# Minibinder variants against a Brachyspira PepSY-like protein

The target is the putative beta-lactamase-inhibitor-like PepSY-like domain-containing protein from Brachyspira.

Target sequence: MTNSLNLFIKITPSQLPENIRRFIASNYSKAKIVYIDKVKDQYEIKLSNGTYINFDKNGAWNYISSDDKLSENILPKTIASKIKNIMKKYNNAYVFEISKRIEFYRIRLTNSLEICIKNNGQLIIA

Starting binder sequence: MPFPDLKLYRFLLKAYHAYKIFLSLNAGLGVTIDDFLASQKAQGINVDKEKFEKFVAKKRKEEQ

Structure prediction before any mutation:
Amino acid sequence: MTNSLNLFIKITPSQLPENIRRFIASNYSKAKIVYIDKVKDQYEIKLSNGTYINFDKNGAWNYISSDDKLSENILPKTIASKIKNIMKKYNNAYVFEISKRIEFYRIRLTNSLEICIKNNGQLIIA
Amino acid sequence: MPFPDLKLYRFLLKAYHAYKIFLSLNAGLGVTIDDFLASQKAQGINVDKEKFEKFVAKKRKEEQ
Repeated sequence: MTNSLNLFIKITPSQLPENIRRFIASNYSKAKIVYIDKVKDQYEIKLSNGTYINFDKNGAWNYISSDDKLSENILPKTIASKIKNIMKKYNNAYVFEISKRIEFYRIRLTNSLEICIKNNGQLIIA
Repeated sequence: MPFPDLKLYRFLLKAYHAYKIFLSLNAGLGVTIDDFLASQKAQGINVDKEKFEKFVAKKRKEEQ
């Protein structure tokens, strides 16, 4: 079986795992899905508002970036609180890229700051 | 600083996501990064090859 033309799984939005659909509906209700791809066991999604999201096999996001401000509401409360406190020092900066690793989040802000925070909220030096 | 030029970083990030989509849409055809760069240039988007290759390598390492 050759995979030259059919490594994509064509997925309509209704065929996405329900937790992925709920995440998008809850956080991006006014954006449209413009690209869906399932590669191996990951889901890659692009939205009409310039947001790009990767979900793992369980439907949990592990990467998100956007042309606009990313809401801290998508982060666990402990992480979000730490980011909000750090951002108080920087006018007009916002988060535009978040990567979730097994033990930490990597967060990039528009003031060129890169913040790595363990799941328990402890800042780590990158 | 991991990305001392924010404008360049965000440009390369958008190119990187477009590249991943390009690879996905052309899976199995043996397309290369040069094929992607040529397709971008045909759309009026000029991506510096050396900077983009370094950016792709960085992103792949981060995704491991």

All structures and binding effects here are model predictions, and experiments might show something different.

## 1. L6V

L6, in the binder's first helix, rests against target F96 and T110. With valine here, the variant scores above the starting design and becomes the running best. V6 keeps both partners, so a smaller hydrophobic side chain seems sufficient, though the contacts do not explain the gain.

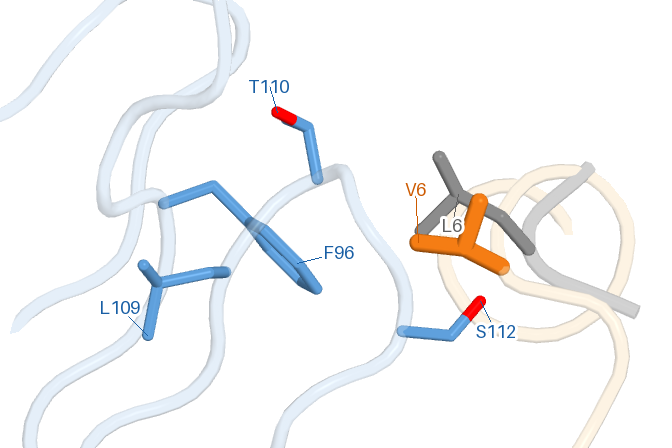
L6V beside target F96, T110 and S112, with the old side chain in gray, the new one in orange and target residues in blue. Here and below, any dashes link polar atoms that lie close in one sampled model; a bond that most other predictions lack is treated as absent in the text.

## 2. K59G

Binder K59, in helix 3, forms a salt bridge with target E97 and lies near the positive R108. Predicted affinity is far lower with glycine, and the mutation is dropped. The variant cannot be placed reliably on the target. Losing the charge pair is a plausible cause, and glycine may also loosen the helix.

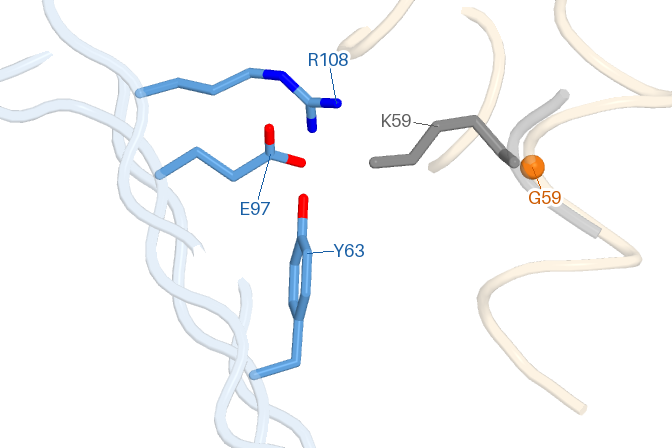
K59G laid onto the earlier design's pose, near target Y63, E97 and R108.

## 3. M1N and L25P

Both mutations fall in binder loops, where M1 has no lasting target contact and L25 leans on target K10. The pair is predicted to bind more tightly and joins L6V in the running best. Neither new residue holds a steady contact. Proline may stiffen its loop usefully, but the effects of the two mutations cannot be separated.

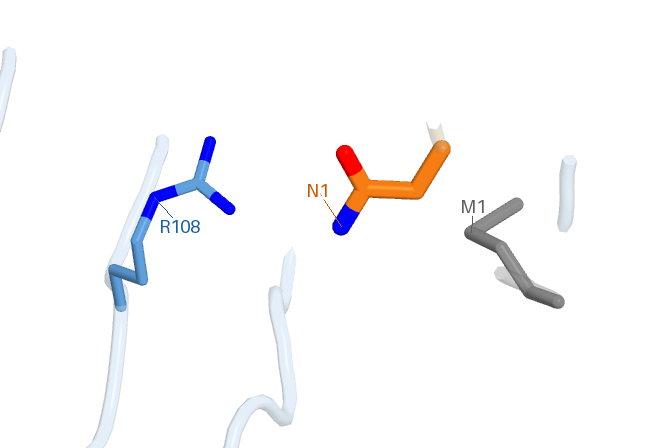
M1N near target R108, with the old binder laid onto the new pose.

## 4. E62P

Binder E62, in helix 3, lies against target R106 and pairs with the charge of R108. The proline variant scores far below the running best and is set aside. P62 makes no persistent contact, and hydrogen bonds from binder P4, R10 and H17 disappear despite some new packing elsewhere. The missing carboxylate probably matters, perhaps along with distortion of the helix.

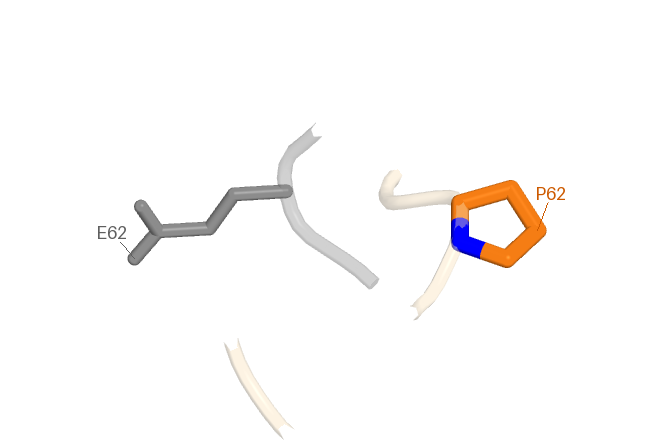
E62P, with the old binder laid onto the new pose.

## 5. Y9L and R10L

In binder helix 1, Y9 sits against target F96, E97 and R108, hydrogen bonding to the last two. Its neighbor R10 also meets target F96 and bonds to Y94 and the backbone of S66 and D67. The double mutation is predicted to bind far more weakly and is not kept. No dependable bound arrangement emerges. Leucine side chains cannot make those hydrogen bonds, a likely cause, although each position's share is unknown.

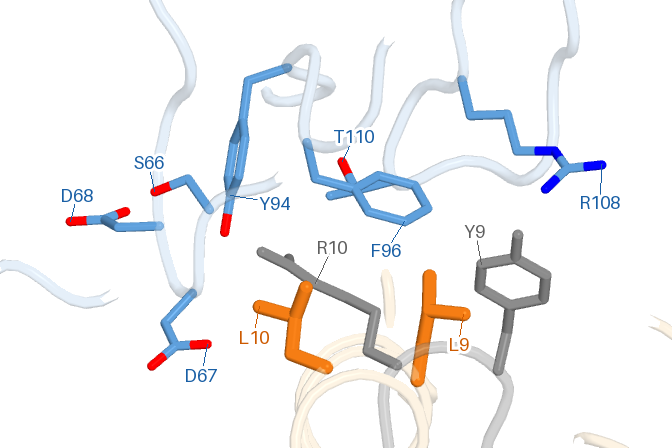
Y9L and R10L with target S66, D67, Y94, F96 and R108.

## 6. E62I

Isoleucine replaces binder E62, which contacts target R106 and forms a salt bridge with R108. The variant is far inferior by the score, so glutamate stays. I62 only grazes target R101, and hydrogen bonds to target S66 and Y63 are lost elsewhere. As with proline, the likely problem is the removal of a negative charge beside the target's arginines.

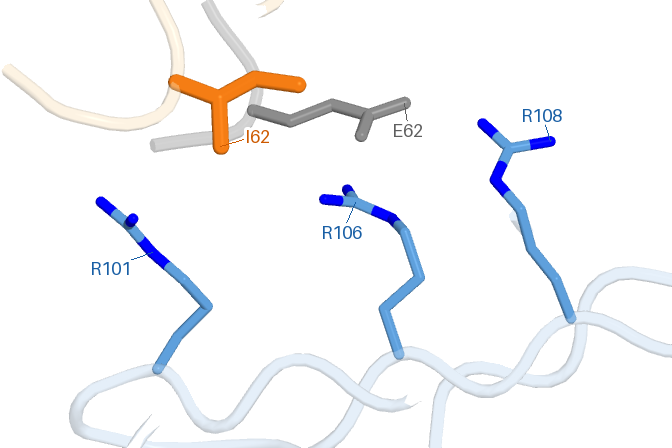
E62I beside target R101, R106 and R108.

## 7. E63R

Binder E63, in helix 3, has a backbone hydrogen bond to target R101. Reversing its charge leaves predicted affinity about the same, and the running best stands. R63 forms a salt bridge with target E44, while binder R10 trades a bond to the backbone of target S66 for one to D68. The new charge pair may merely offset what is lost.

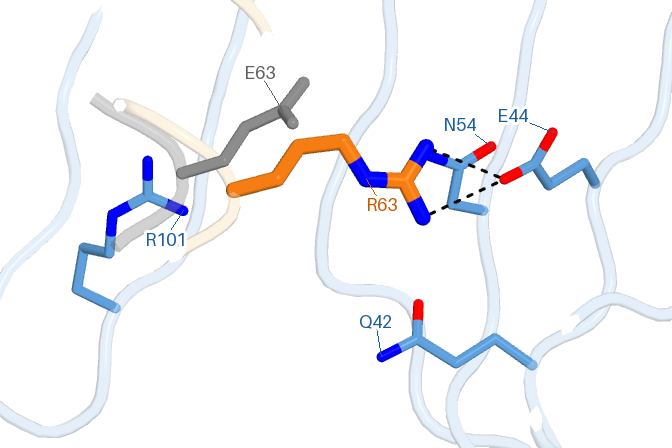
E63R with target Q42, E44, N54 and R101.

## 8. Q40M

Q40, in binder helix 2, has no regular partner on the target. The methionine variant scores about level with the running best and is not adopted. M40 just brushes the target's own M1, which suggests that this position is peripheral.

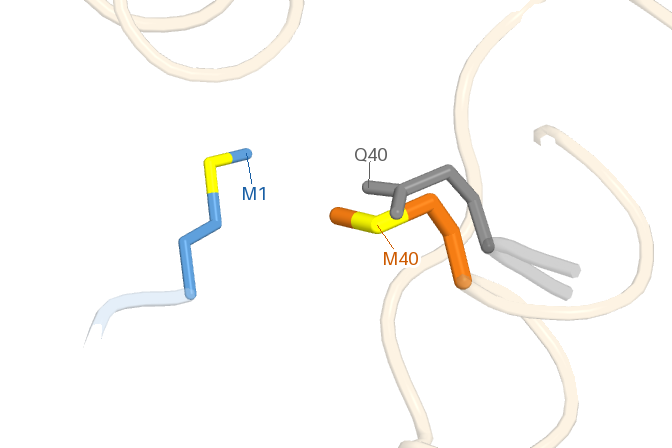
Q40M near target M1.

## 9. S24T and K59Q

Binder loop residue S24 hydrogen bonds to target D37, and binder K59 pairs with target E97. Together the mutations score far below the running best, and both are discarded. T24 lies against target F8 instead, Q59 has no steady partner, and binder E62 shifts its salt bridge from target R108 to R106. Losing the links to both acidic residues may explain the drop, but neither mutation is isolated here.

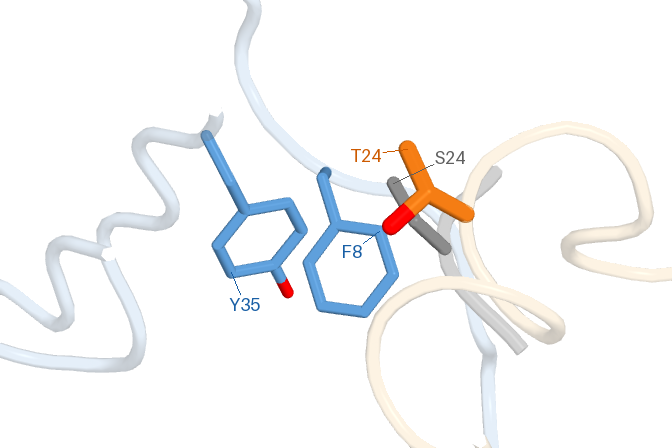
S24T near target F8 and Y35, with the old binder laid onto the new pose.

## 10. L29I

L29 sits in a binder loop without consistently reaching the target. Predicted affinity is essentially unchanged with isoleucine, so leucine remains. I29 is similarly unengaged, and a new contact between binder P25 and target V39 brings no evident benefit.

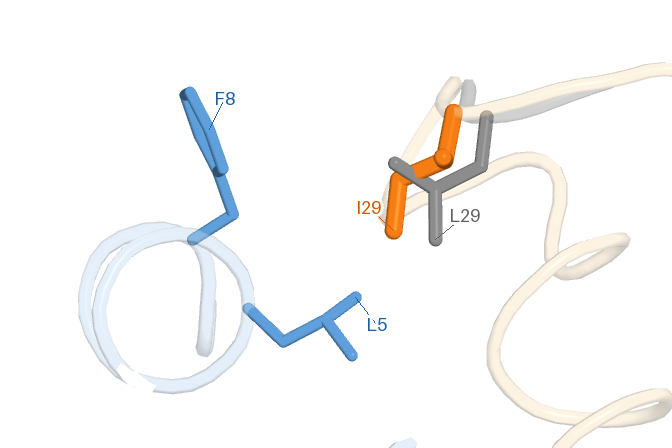
L29I with target L5 and F8.

## 11. K58F

Binder K58, in helix 3, holds its positive charge close to target R108. The phenylalanine variant is superior by the score and becomes the running best. F58 touches R108 only lightly, so relief of repulsion is a likelier explanation than new packing. Binder E62 also gains a salt bridge with target R106, though it now lies near the negative E97.

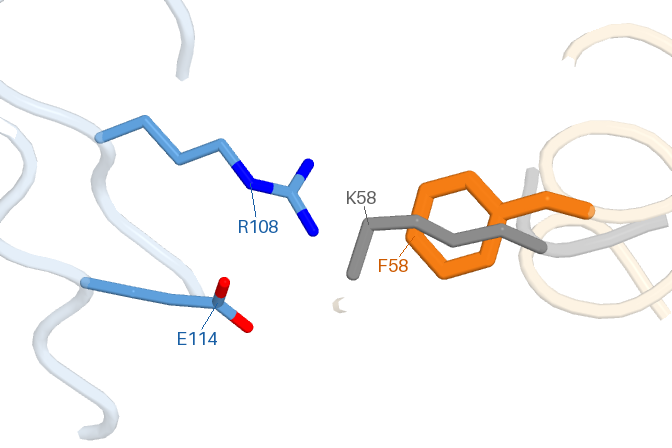
K58F beside target R108 and E114.

## 12. R10E

Binder R10 now lies along target Y94 and F96, with hydrogen bonds to Y94 and the D67 backbone. Glutamate gives a far lower predicted affinity and is rejected. E10 retains only the F96 contact. A carboxylate cannot donate hydrogen bonds as arginine does, and it probably suits the target's acidic D67 and D68 loop poorly.

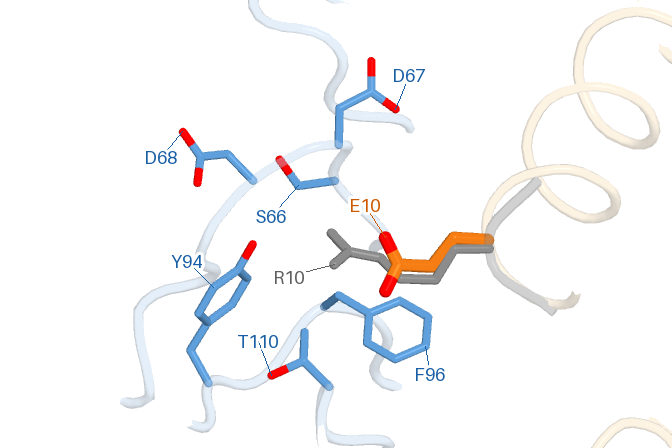
R10E with target D67, D68, Y94 and F96.

## 13. R10P and P25L

Proline replaces binder R10, the partner of target D67, Y94 and F96, while binder P25, now against target F8, returns to leucine. The variant scores below the running best, and neither mutation is kept. L25 reaches target F8 and K10, but P10 has no stable contact and binder V6 leaves target F96 and T110. Proline may disturb helix 1 as well as remove arginine's bonds; whether L25 compensates is unresolved.

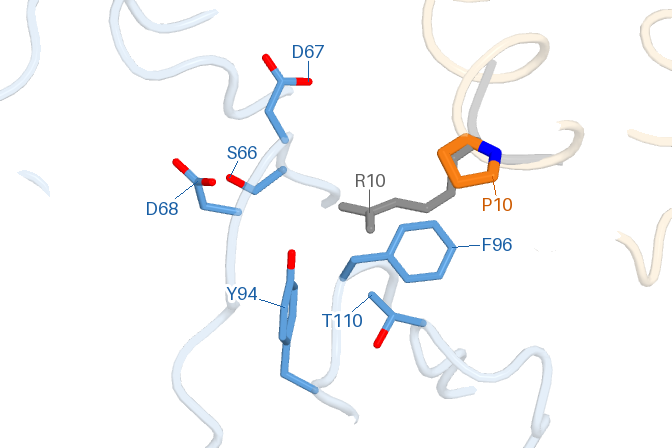
R10P near target D67, Y94, F96 and T110.

## 14. L13R

L13, in binder helix 1, nestles against target F96 and E97. The arginine variant is predicted to bind more weakly, so leucine is retained. R13 contacts target S65, bonds to the S66 and F96 backbones and forms a salt bridge with D67, while binder H17 loses its bond to S65. The added polar contacts may not repay the cost of partly burying a charge and giving up leucine's packing.

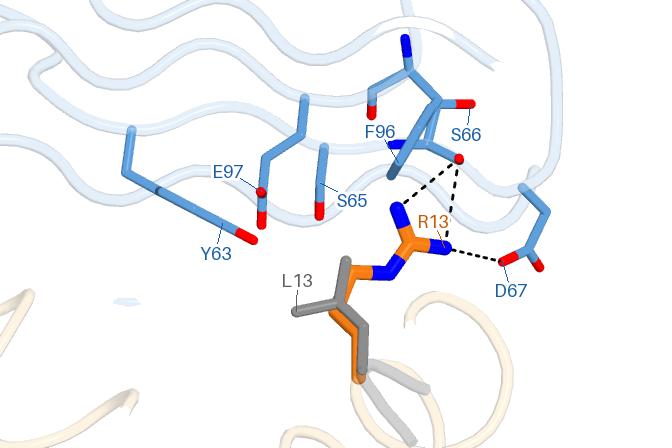
L13R among target S65, S66, D67, F96 and E97.

## 15. P4Q

Binder loop residue P4 makes a backbone hydrogen bond to target S112. Glutamine scores about the same, leaving the running best in place. Q4 preserves the bond, consistent with an interaction that depends little on the side chain.

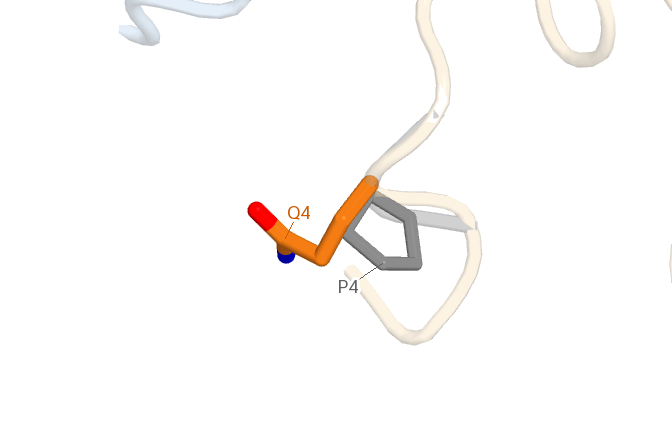
P4Q in close-up.

## 16. K59Q

Glutamine, this time on its own, replaces binder K59, the salt-bridge partner of target E97. Predicted affinity is lower, and lysine stays. Q59 makes no sustained contact, and binder L13 comes away from target F96 and E97. Together with K59G, this suggests that the salt bridge outweighs any repulsion from target R108.

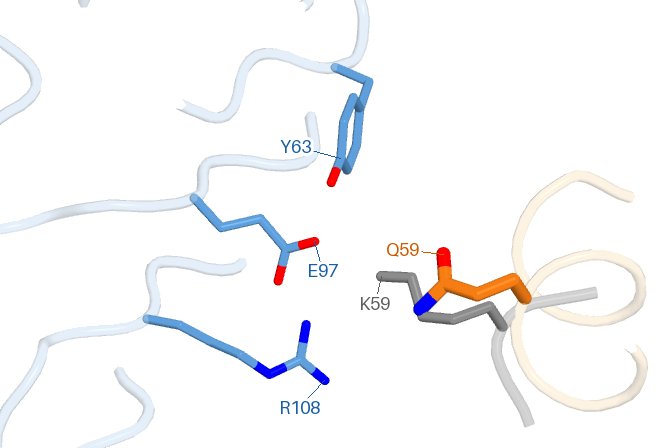
K59Q beside target Y63, E97 and R108.

## 17. E62F

Binder E62 now forms salt bridges with target R106 and R108 and a backbone bond to R101, though the acidic E97 and E114 are close. With phenylalanine, the variant scores far below the running best and is dropped. F62 keeps the backbone bond and the packing against R106, but neither salt bridge. This strengthens the inference from proline and isoleucine that the position needs its charge.

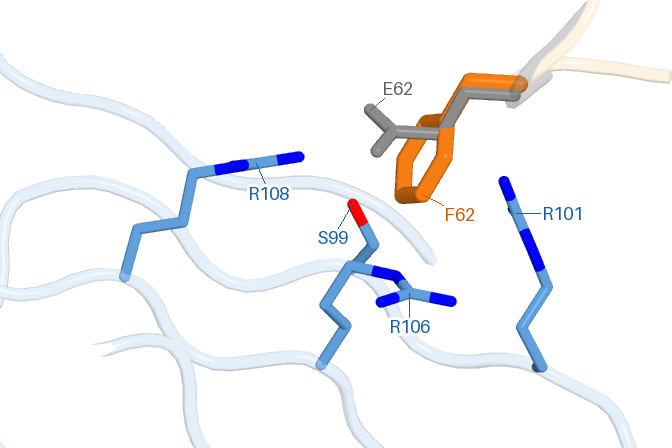
E62F with target R101, R106 and R108.

## 18. R10Y

Tyrosine takes the place of binder R10, which engages target Y94, F96 and the D67 backbone. The variant is predicted to bind far more weakly and is not carried forward. Y10 hydrogen bonds to D67 and meets F96 but loses Y94, while binder L13 and K14 lose packing contacts. Arginine's combination of positive charge, reach and flexibility seems hard to replace.

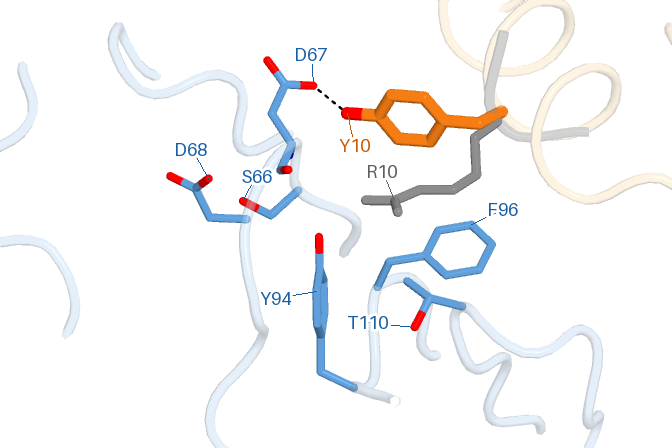
R10Y beside target D67, Y94 and F96.

## 19. N1S

N1, at the binder's amino terminus, skims target R108 and E114. Serine makes no appreciable difference to predicted affinity, and the running best is unchanged. S1 has only a glancing contact with E114, so this end of the chain probably contributes little directly.

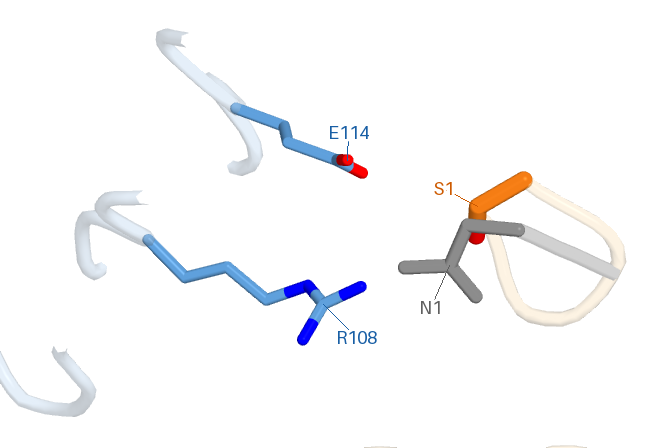
N1S near target R108 and E114.

## What the target wants from a binder

The overall best is variant 11, which carries M1N, L6V, L25P and K58F. It scores far above the start, and its interface is predicted with confidence.

Final binder sequence: NPFPDVKLYRFLLKAYHAYKIFLSPNAGLGVTIDDFLASQKAQGINVDKEKFEKFVAFKRKEEQ

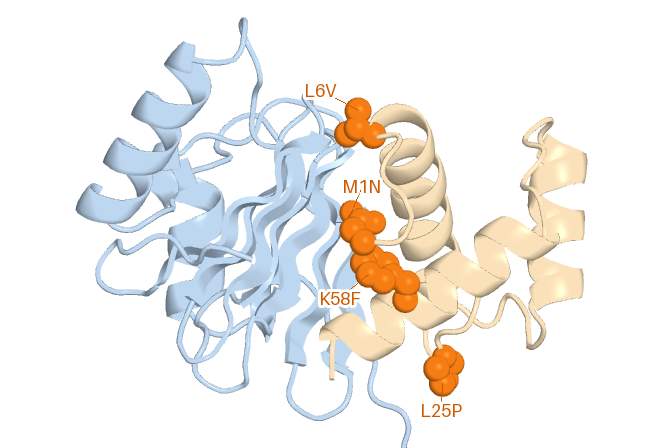
The final complex, with the target in pale blue, the binder in pale orange and side chains that differ from the start as orange spheres.

On binder helix 1, the predictions favor hydrophobic packing around target F96, with valine at 6 and leucine at 13. They favor arginine at 10, where it links target Y94, F96 and the D67 backbone. Binder Y9 adds packing and hydrogen bonds at target E97 and R108, although it is never mutated alone.

On helix 3, the predictions favor matched charges: lysine at 59 for target E97, and glutamate at 62 for target R106 and R108. At 58, next to target R108, neutral phenylalanine is preferred to lysine.

The modelled interface also pairs binder K14 and K20 with target D67 and E44, sets binder H17 and I21 against target tyrosines, and brings binder loop residues 24 to 26 to target F8, Y35 and D37. The individual importance of these contacts is untested. Binder positions 1, 4, 29, 40 and 63 tolerate the single mutations tried.

The predictions argue against replacing R10, removing the charge at 59 or 62, putting arginine at 13, or placing proline or glycine at the helical contact positions where they are tried. Extra contacts alone are a poor guide, since a side chain can add bonds while its neighbors lose theirs.